# Fitting a nanobody to a YCII-related domain

A phenylalanine on one helix of the target, a YCII-related domain-containing protein, lies at the heart of this site, with several nanobody side chains gathered around it. A neighbouring strand offers backbone groups for hydrogen bonds.

Target sequence: MKYVLMFVDTEEFQKEMAAMTDEERARAIRQVEQWFADHADKIGAGSKLQSPDTATTVRLPRDGGEPVITDGPFVEGKEVVSGFCEIEVADLDEALRMVRTWPACPTVEIRPVQTMPPGR

Starting nanobody: EVQLVESGGGVVQPGGSLRLSCAASGSISRFSIMYWYRQAAGIERELIATITSDGSTKYVDSVKGRFTISRDNSENTMYLQMNSLRAEDTGLYYCAAFEFTEEGWEKYWGQGTLVTVSS

Predicted structure:
């Protein structure tokens, strides 16, 4: 079964990252790298996203009028999506075991990928 | 910009051998994990081998003992040695790599090289 993992940075985690020394940051990167290496055979596409202040949000009016374009992520909140990857695992239990050892941001959403019907 | 370019694909008879190469547009030492995938017609892309920067390798059962993944930082190239080829090994072979930096992490993909095993 295919899932998307969405990595979510909480406000507390963003503060922790901002306060990291160079040594702490390097260790955090190595921990993430090791997690990807440990599960390399299950991980498909994936990327860390840039800071949410680099985002552009477009809101399309339902009546076809002028789009509203704003700087920043679509959700102005304390939590922001900071990265994603696709995983191929047997079931949700395997996905949960994978995520239990995730060494970075405290929130990970596991979303099943909608599959297309056969023959499409 | 990261580019991965596969080469070495071709037509080969069953029982034959091929060596695939994956060249990077920079140093392959930047990649902590490198991969070979294959895709047969009408099938999803299948992971077949991985190699980490410390030289650890993993293979799927269908290629163990026949395929060998390796990397050579001095040649800036990852290889897949394919021996004892079978008809079911026919497909498009991709390399991929994960890079981890202070700025983030990303998986990159090549465009593929075609391997055809036929009499």
């Amino acid at each position: 079964m295919k899932y998307v993992l969405m990595f979510v940075d909480t406000e507390e985690f963003q503060k922790e990252m901002a306060a990291m020394t160079d040594e702490e940051r390097a260790r955090a990167i190595r921990q993430v790298e090791q997690w990807f290496a440990d599960h390399a055979d299950k991980i498909g596409a994936g990327s860390k996203l840039q800071s949410p202040d680099t985002a552009t949000t477009v809101r399309l009016p339902r009546d076809g009028g002028e789009p509203v374009i704003t700087d920043g992520p679509f959700v102005e909140g304390k939590e922001v999506v900071s990265g994603f990857c696709e995983i191929e695992v047997a079931d949700l239990d395997e996905a949960l075991r994978m995520v239990r050892t995730w060494p970075a941001c405290p929130t990970v959403e596991i979303r099943p990928v909608q599959t297309m019907p056969p023959g499409r | 910009e990261v580019q991965l370019v596969e080469s070495g694909g071709g037509v080969v008879q069953p029982g034959g051998s091929l060596r695939l190469s994956c060249a990077a547009s920079g140093s392959i030492s930047r990649f902590s994990i490198m991969y070979w995938y294959r895709q047969a017609a009408g099938i999803e892309r299948e992971l077949i081998a991985t190699i980490t920067s410390d030289g650890s390798t993993k293979y799927v059962d269908s290629v163990k003992g026949r395929f060998t993944i390796s990397r050579d930082n001095s040649e800036n190239t990852m290889y897949l040695q394919m021996n004892s080829l079978r008809a079911e090994d026919t497909g498009l072979y991709y390399c991929a790599a994960f890079e981890f930096t202070e700025e983030g992490w990303e998986k990159y993909w090549g465009q593929g090289t075609l391997v055809t095993v036929s009499s």

All structures and binding effects here are computed predictions, and experiments might show something different. Numbering runs sequentially along each chain, with no antibody scheme, and residues belong to the nanobody unless marked as the target's.

At the start, I33 in CDR1 and F98, F100 and W105 in CDR3 surround that phenylalanine, target F36. W105 and K107 also form backbone hydrogen bonds with target K48 and G46, respectively. Each round alters the template, meaning the best design so far, and substitutions carry forward only when they improve on it.

## CDR3 along the target strand

Round 1. F100 rests against target V32, E33 and F36, while K107 hydrogen-bonds to the backbone of target I43 and G46. Assume F100L/K107N is introduced. Is binding predicted to drop?

Prediction: Yes, sharply. No reliable bound arrangement emerges. Both side chains shrink and may fall short of their partners, but their effects cannot be separated.

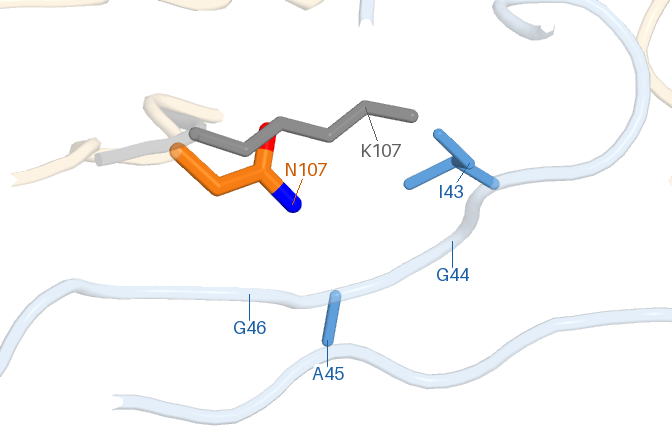
K107N laid onto the earlier pose near target I43 to G46, with the old side chain gray, the new one orange and target residues blue. Dashes in these pictures mark polar contacts in a single prediction; the description keeps to bonds found in a majority of the models.

Round 2. K107Q alters only the lysine beside target I43, G44 and G46. Is this variant expected to be a stronger binder?

Prediction: No, a much weaker one, with no dependable pose. Glutamine can make the same backbone bonds, so lysine's charge or reach probably matters.

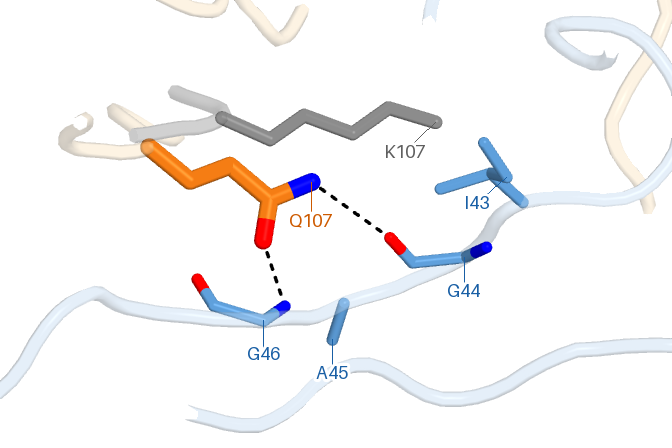
K107Q beside target I43 to G46.

## CDR1 and CDR2 on the helix

Round 3. I33 sits against target F36, A37 and A40. Does I33L tend to improve or spoil modelled binding?

Prediction: Here it spoils it badly, leaving the nanobody's placement uncertain. Leucine is the same size but branches differently, which may fit poorly in this version of CDR1.

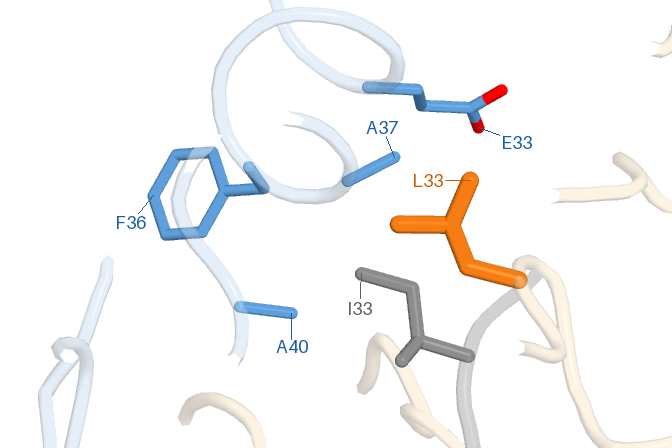
I33L with target E33, F36, A37 and A40.

Round 4. K58 in CDR2 only grazes target D38. Rank K58Y against the template: which is predicted to bind more strongly?

Prediction: The template, by far. The variant finds no convincing pose. So faint a contact explains little, though a positive charge may be useful near acidic target D38 and D41.

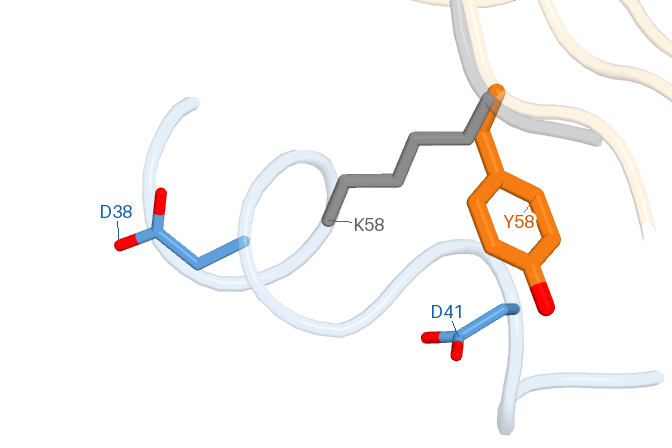
K58Y laid onto the earlier pose, near target D38 and D41.

Round 5. In CDR1, F31 has no lasting target contact, while I33 meets target F36, A37 and A40. For predicted binding, is F31L/I33L an upgrade or a downgrade?

Prediction: An upgrade, and it becomes the template. L33 keeps target F36 and A37, and L31 still has no steady partner. Elsewhere, R30 gains a salt bridge to target E33, T50 meets target A40, and K107 bonds to the backbone of target G44. Since I33L alone does badly, F31L makes the difference in this pairing, perhaps by letting the loop settle differently.

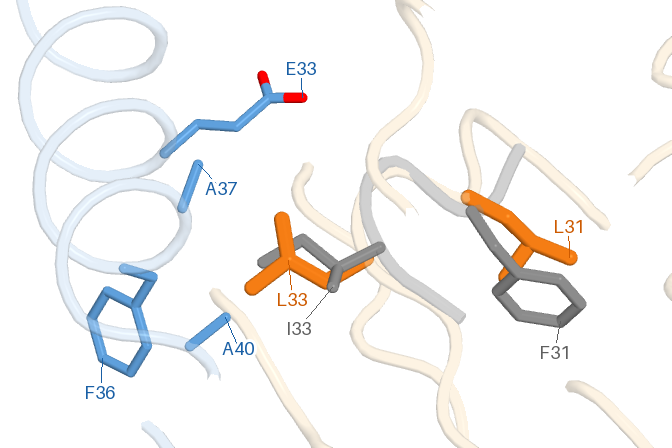
F31L/I33L with target E33, F36, A37 and A40.

Round 6. In CDR2, T50 now touches target A40, and K58 forms a salt bridge with target D41. Is T50V/K58N expected to bind less well than the template?

Prediction: Yes, far less well, and its pose is unresolved. The pair removes a hydroxyl and a positive charge, and either loss could be responsible.

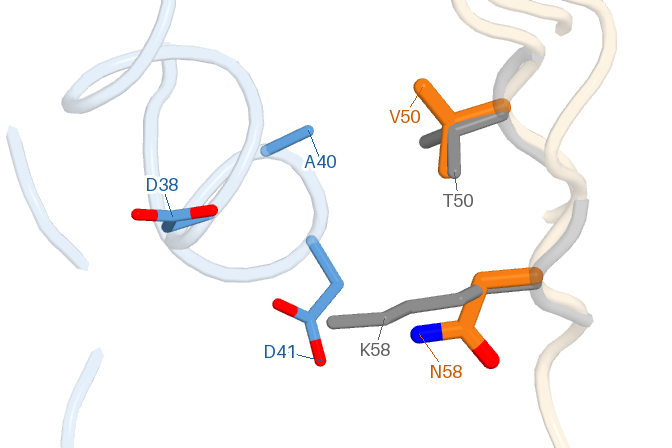
T50V/K58N laid onto the earlier pose, near target D38, A40 and D41.

Round 7. Y35 in CDR1 leans on target A40. Suppose Y35F is made. Is binding predicted to fall?

Prediction: Yes, steeply. No trustworthy complex forms. Only the hydroxyl is removed, suggesting a role for it that the contact with target A40 does not reveal.

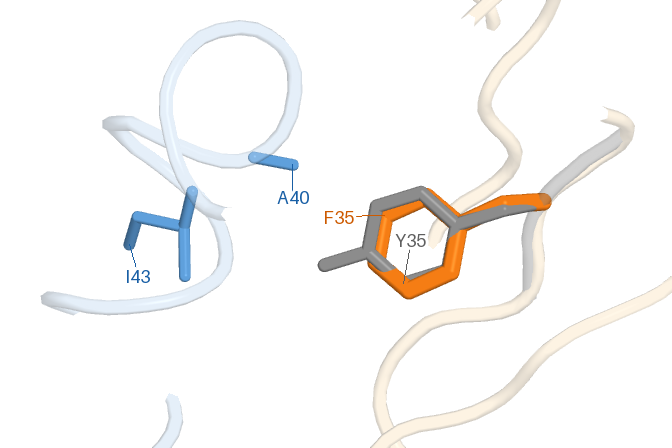
Y35F laid onto the earlier pose, near target A40 and I43.

## CDR3 and its neighbours across helix and strand

Round 8. F100N replaces the ring that covers target V32, E33 and F36. Is the variant a stronger binder in the model?

Prediction: No, it is far weaker and cannot be placed reliably. Small, polar asparagine is probably a poor match for this largely nonpolar patch.

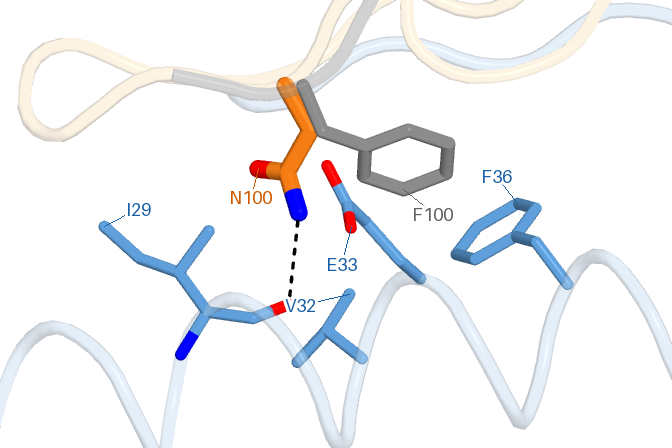
F100N with target I29, V32, E33 and F36.

Round 9. E106 in CDR3 brushes target G46 and S47. Would E106R be expected to improve or spoil binding?

Prediction: It spoils it greatly. R106 makes the same faint contacts. L47 gains target A40 and S53 bonds to target E33, but R30 and S32 lose their bonds to target E33, and T50 leaves target A40. The charge reversal may act indirectly, since its own contacts do not explain the drop.

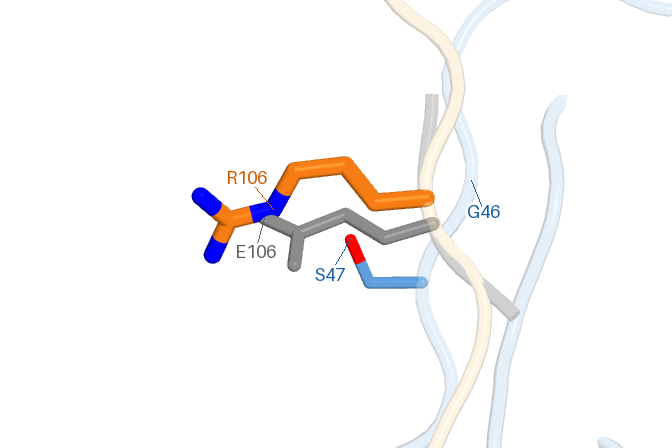
E106R beside target G46 and S47.

Round 10. L33 contacts target F36 and A37, and F98 lies against target F36, I43 and G46. Between L33V/F98W and the template, which has the stronger computed binding?

Prediction: The template. V33 loses target F36 and W98 loses target I43. Among other changes, W105 gains target W102, while S53 replaces R30 and S32 in bonding to target E33. Valine may be too short or tryptophan too bulky.

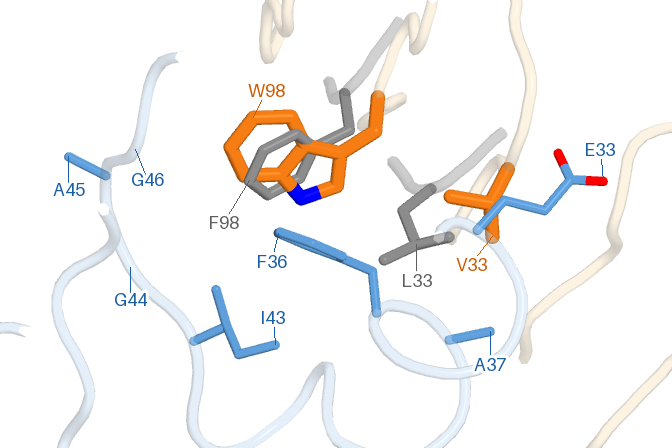
L33V/F98W with target E33, F36, A37 and I43 to G46.

Round 11. K58 pairs with target D41, and K107 bonds to the backbone of target I43, G44 and G46. Is K58R/K107I a predicted upgrade or downgrade?

Prediction: A large downgrade. R58 pairs with target D38 instead, and I107 only skims the strand, without the hydrogen bonds. Their loss is a plausible cause, in line with round 2, although K58R may contribute.

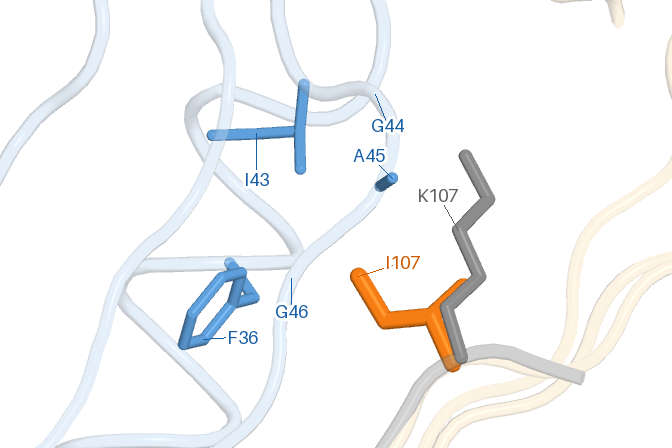
K107I with target F36 and I43 to G46.

Round 12. L33 rests on target F36 and A37, while E102 in CDR3 lightly touches target R25 and I29. Does L33V/E102V bind less well than the template in the model?

Prediction: Yes, much less well, with no settled pose. Shortening residue 33 may loosen the packing, and removing an acid near target R25 may also cost something.

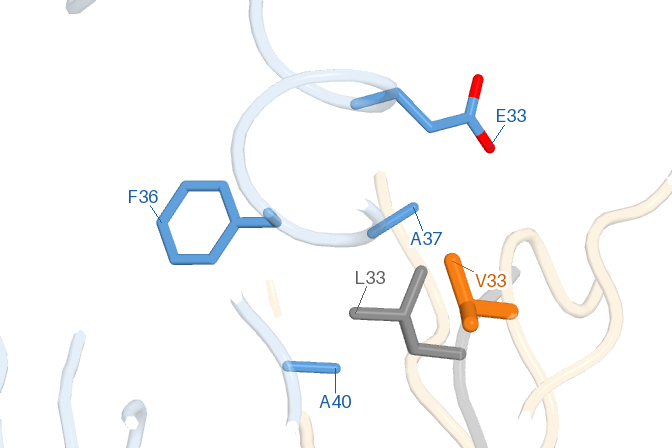
L33V with target E33, F36, A37 and A40.

Round 13. T52 in CDR2 just reaches target A37, and E102 makes glancing contact with target R25 and I29. Assume T52N/E102M is introduced. Is binding predicted to weaken?

Prediction: Yes, greatly. No clear binding arrangement appears. Such marginal contacts do not account for the loss, and neither substitution can be singled out.

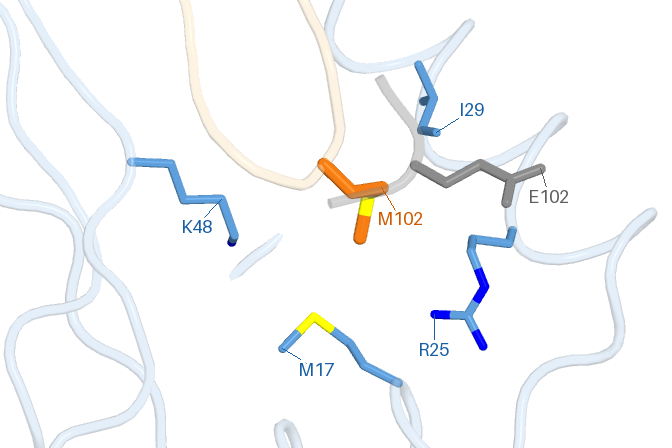
E102M with target M17, R25, I29 and K48.

## Around target F36 and the end of its helix

Round 14. L33A trims the side chain touching target F36 and A37 to a methyl group. Is this predicted to give a stronger binder?

Prediction: No, a far weaker one. A33 retains only target A37, the nanobody shifts, and the salt bridges to target E33 and D41 give way to other polar contacts. Leucine's reach to target F36 probably helps seat the binder.

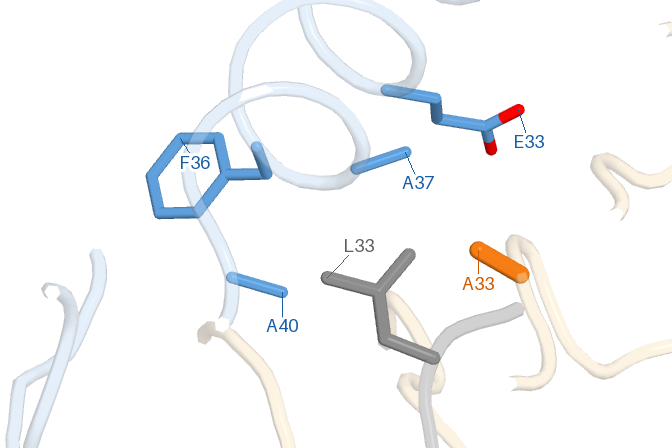
L33A with target E33, F36, A37 and A40.

Round 15. K58 lies against target D41 and pairs with its charge. Does K58I tend to help or harm computed binding?

Prediction: It harms it severely. I58 touches target A37 instead, and the bonds to target E33 rearrange. A hydrocarbon side chain seems unable to stand in for lysine at this acidic end of the helix.

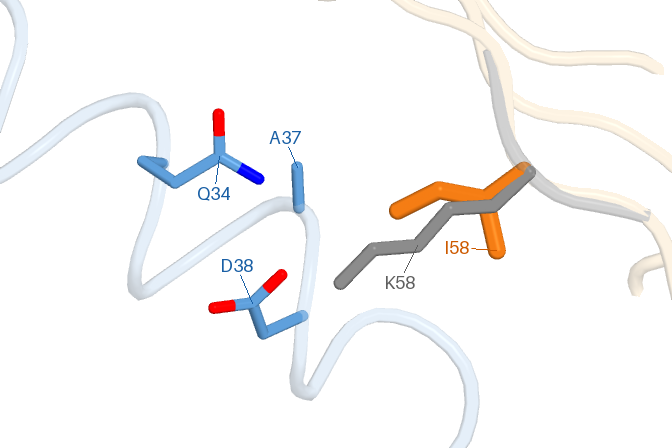
K58I near target Q34, A37 and D38, with the old binder laid onto the new pose.

Round 16. F98 spans target F36, I43 and G46. Rank F98I against the template: which is expected to bind more tightly?

Prediction: The template, by a wide margin. I98 scarcely reaches target F36, the pose moves, and the salt bridges to target E33 and D41 disappear. The shorter, branched side chain probably leaves a gap between helix and strand.

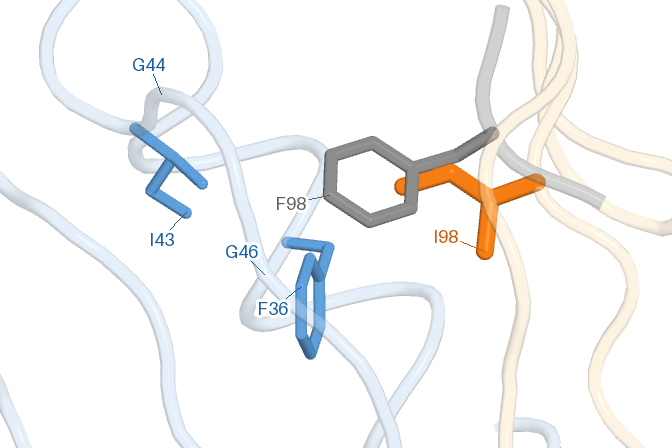
F98I with target F36, I43, G44 and G46.

Round 17. F98R puts a charged side chain in place of the same ring, beside target F36, I43 and G46. For modelled binding, is it an upgrade or a downgrade?

Prediction: An upgrade, and F98R joins F31L/I33L in the template. R98 still lies against target F36 and adds a hydrogen bond to the backbone of target G44. L31 gains target I29, L47 gains target A40, and S53 takes over from R30 and S32 at target E33. Arginine likely suits this spot because its long stem can pack while its tip bonds to the strand.

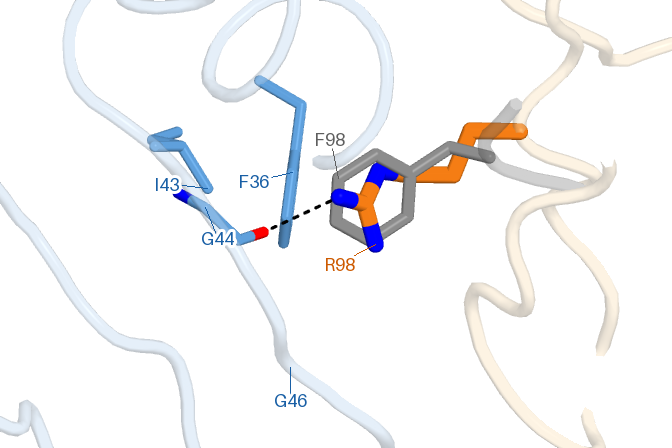
F98R with target F36, I43, G44 and G46.

Round 18. Y35 now has only a light contact with target A40. Is Y35I predicted to bind less well than the template?

Prediction: Yes, less well. I35 has no persistent target contact. Little direct contact is lost, so tyrosine may instead support nearby binder residues.

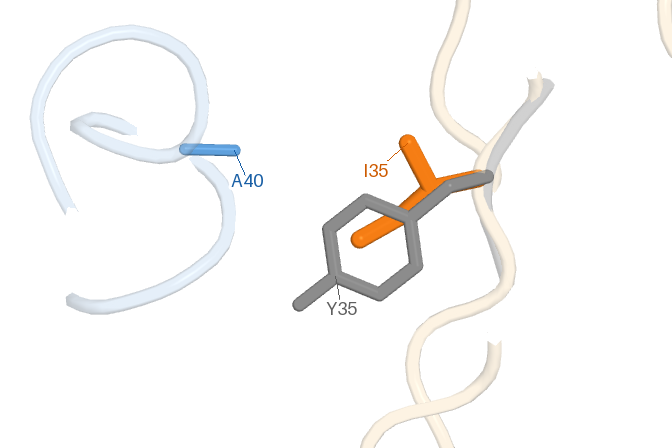
Y35I near target A40.

Round 19. With R98 present, L33 still touches target F36 and A37. Suppose L33A is made in this template. Is binding predicted to drop?

Prediction: Yes, sharply. A33 merely grazes target E33, although T50 picks up target A37. As in round 14, alanine appears too short to reach target F36.

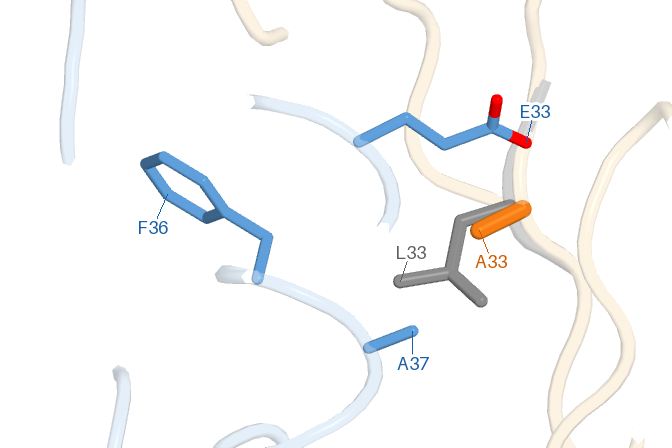
L33A with target E33, F36 and A37.

## What this target wants

The best design is the round 17 variant, F31L/I33L/F98R. Its predicted binding is far better than that of the starting nanobody, and its interface is modelled with moderate confidence.

Final nanobody: EVQLVESGGGVVQPGGSLRLSCAASGSISRLSLMYWYRQAAGIERELIATITSDGSTKYVDSVKGRFTISRDNSENTMYLQMNSLRAEDTGLYYCAAREFTEEGWEKYWGQGTLVTVSS

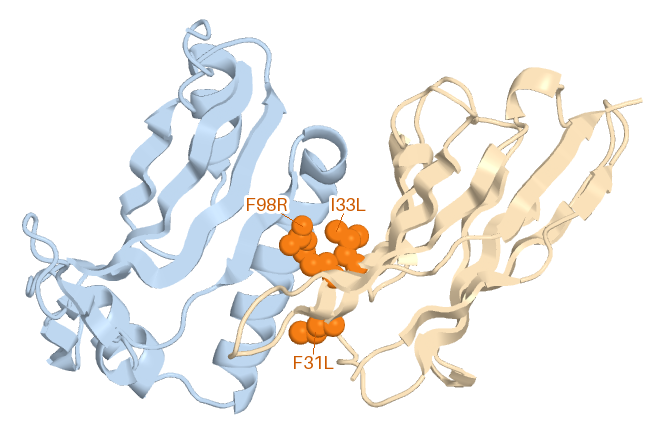
The whole final complex, with the target pale blue, the binder pale orange and the side chains of F31L/I33L/F98R as orange spheres.

The predictions favor enclosing target F36 with L33, R98, F100 and W105. Position 98 does best with arginine, which both packs and donates a hydrogen bond to the strand. Position 100 prefers its aromatic ring to a small polar group. Leucine is favored at 33 when paired with L31, a reminder that a substitution can depend on its neighbours. W105 reaches across helix and strands, though no alternative is tested.

Around this core, the predictions favor lysine at 58 near target D38 and D41, tyrosine at 35, and lysine at 107, even though Y35 and K107 are not among the final design's main contacts. Polar partners complete the rim: S53 bonds to target E33, E102 pairs with target R25, and E106 bonds to target S47.

The changes to avoid, by these predictions, are shortening the side chains around target F36, removing the charge at 58 or 107, reversing it at 106, and stripping the hydroxyl from Y35. On this target, a residue with little direct contact is not necessarily free to change.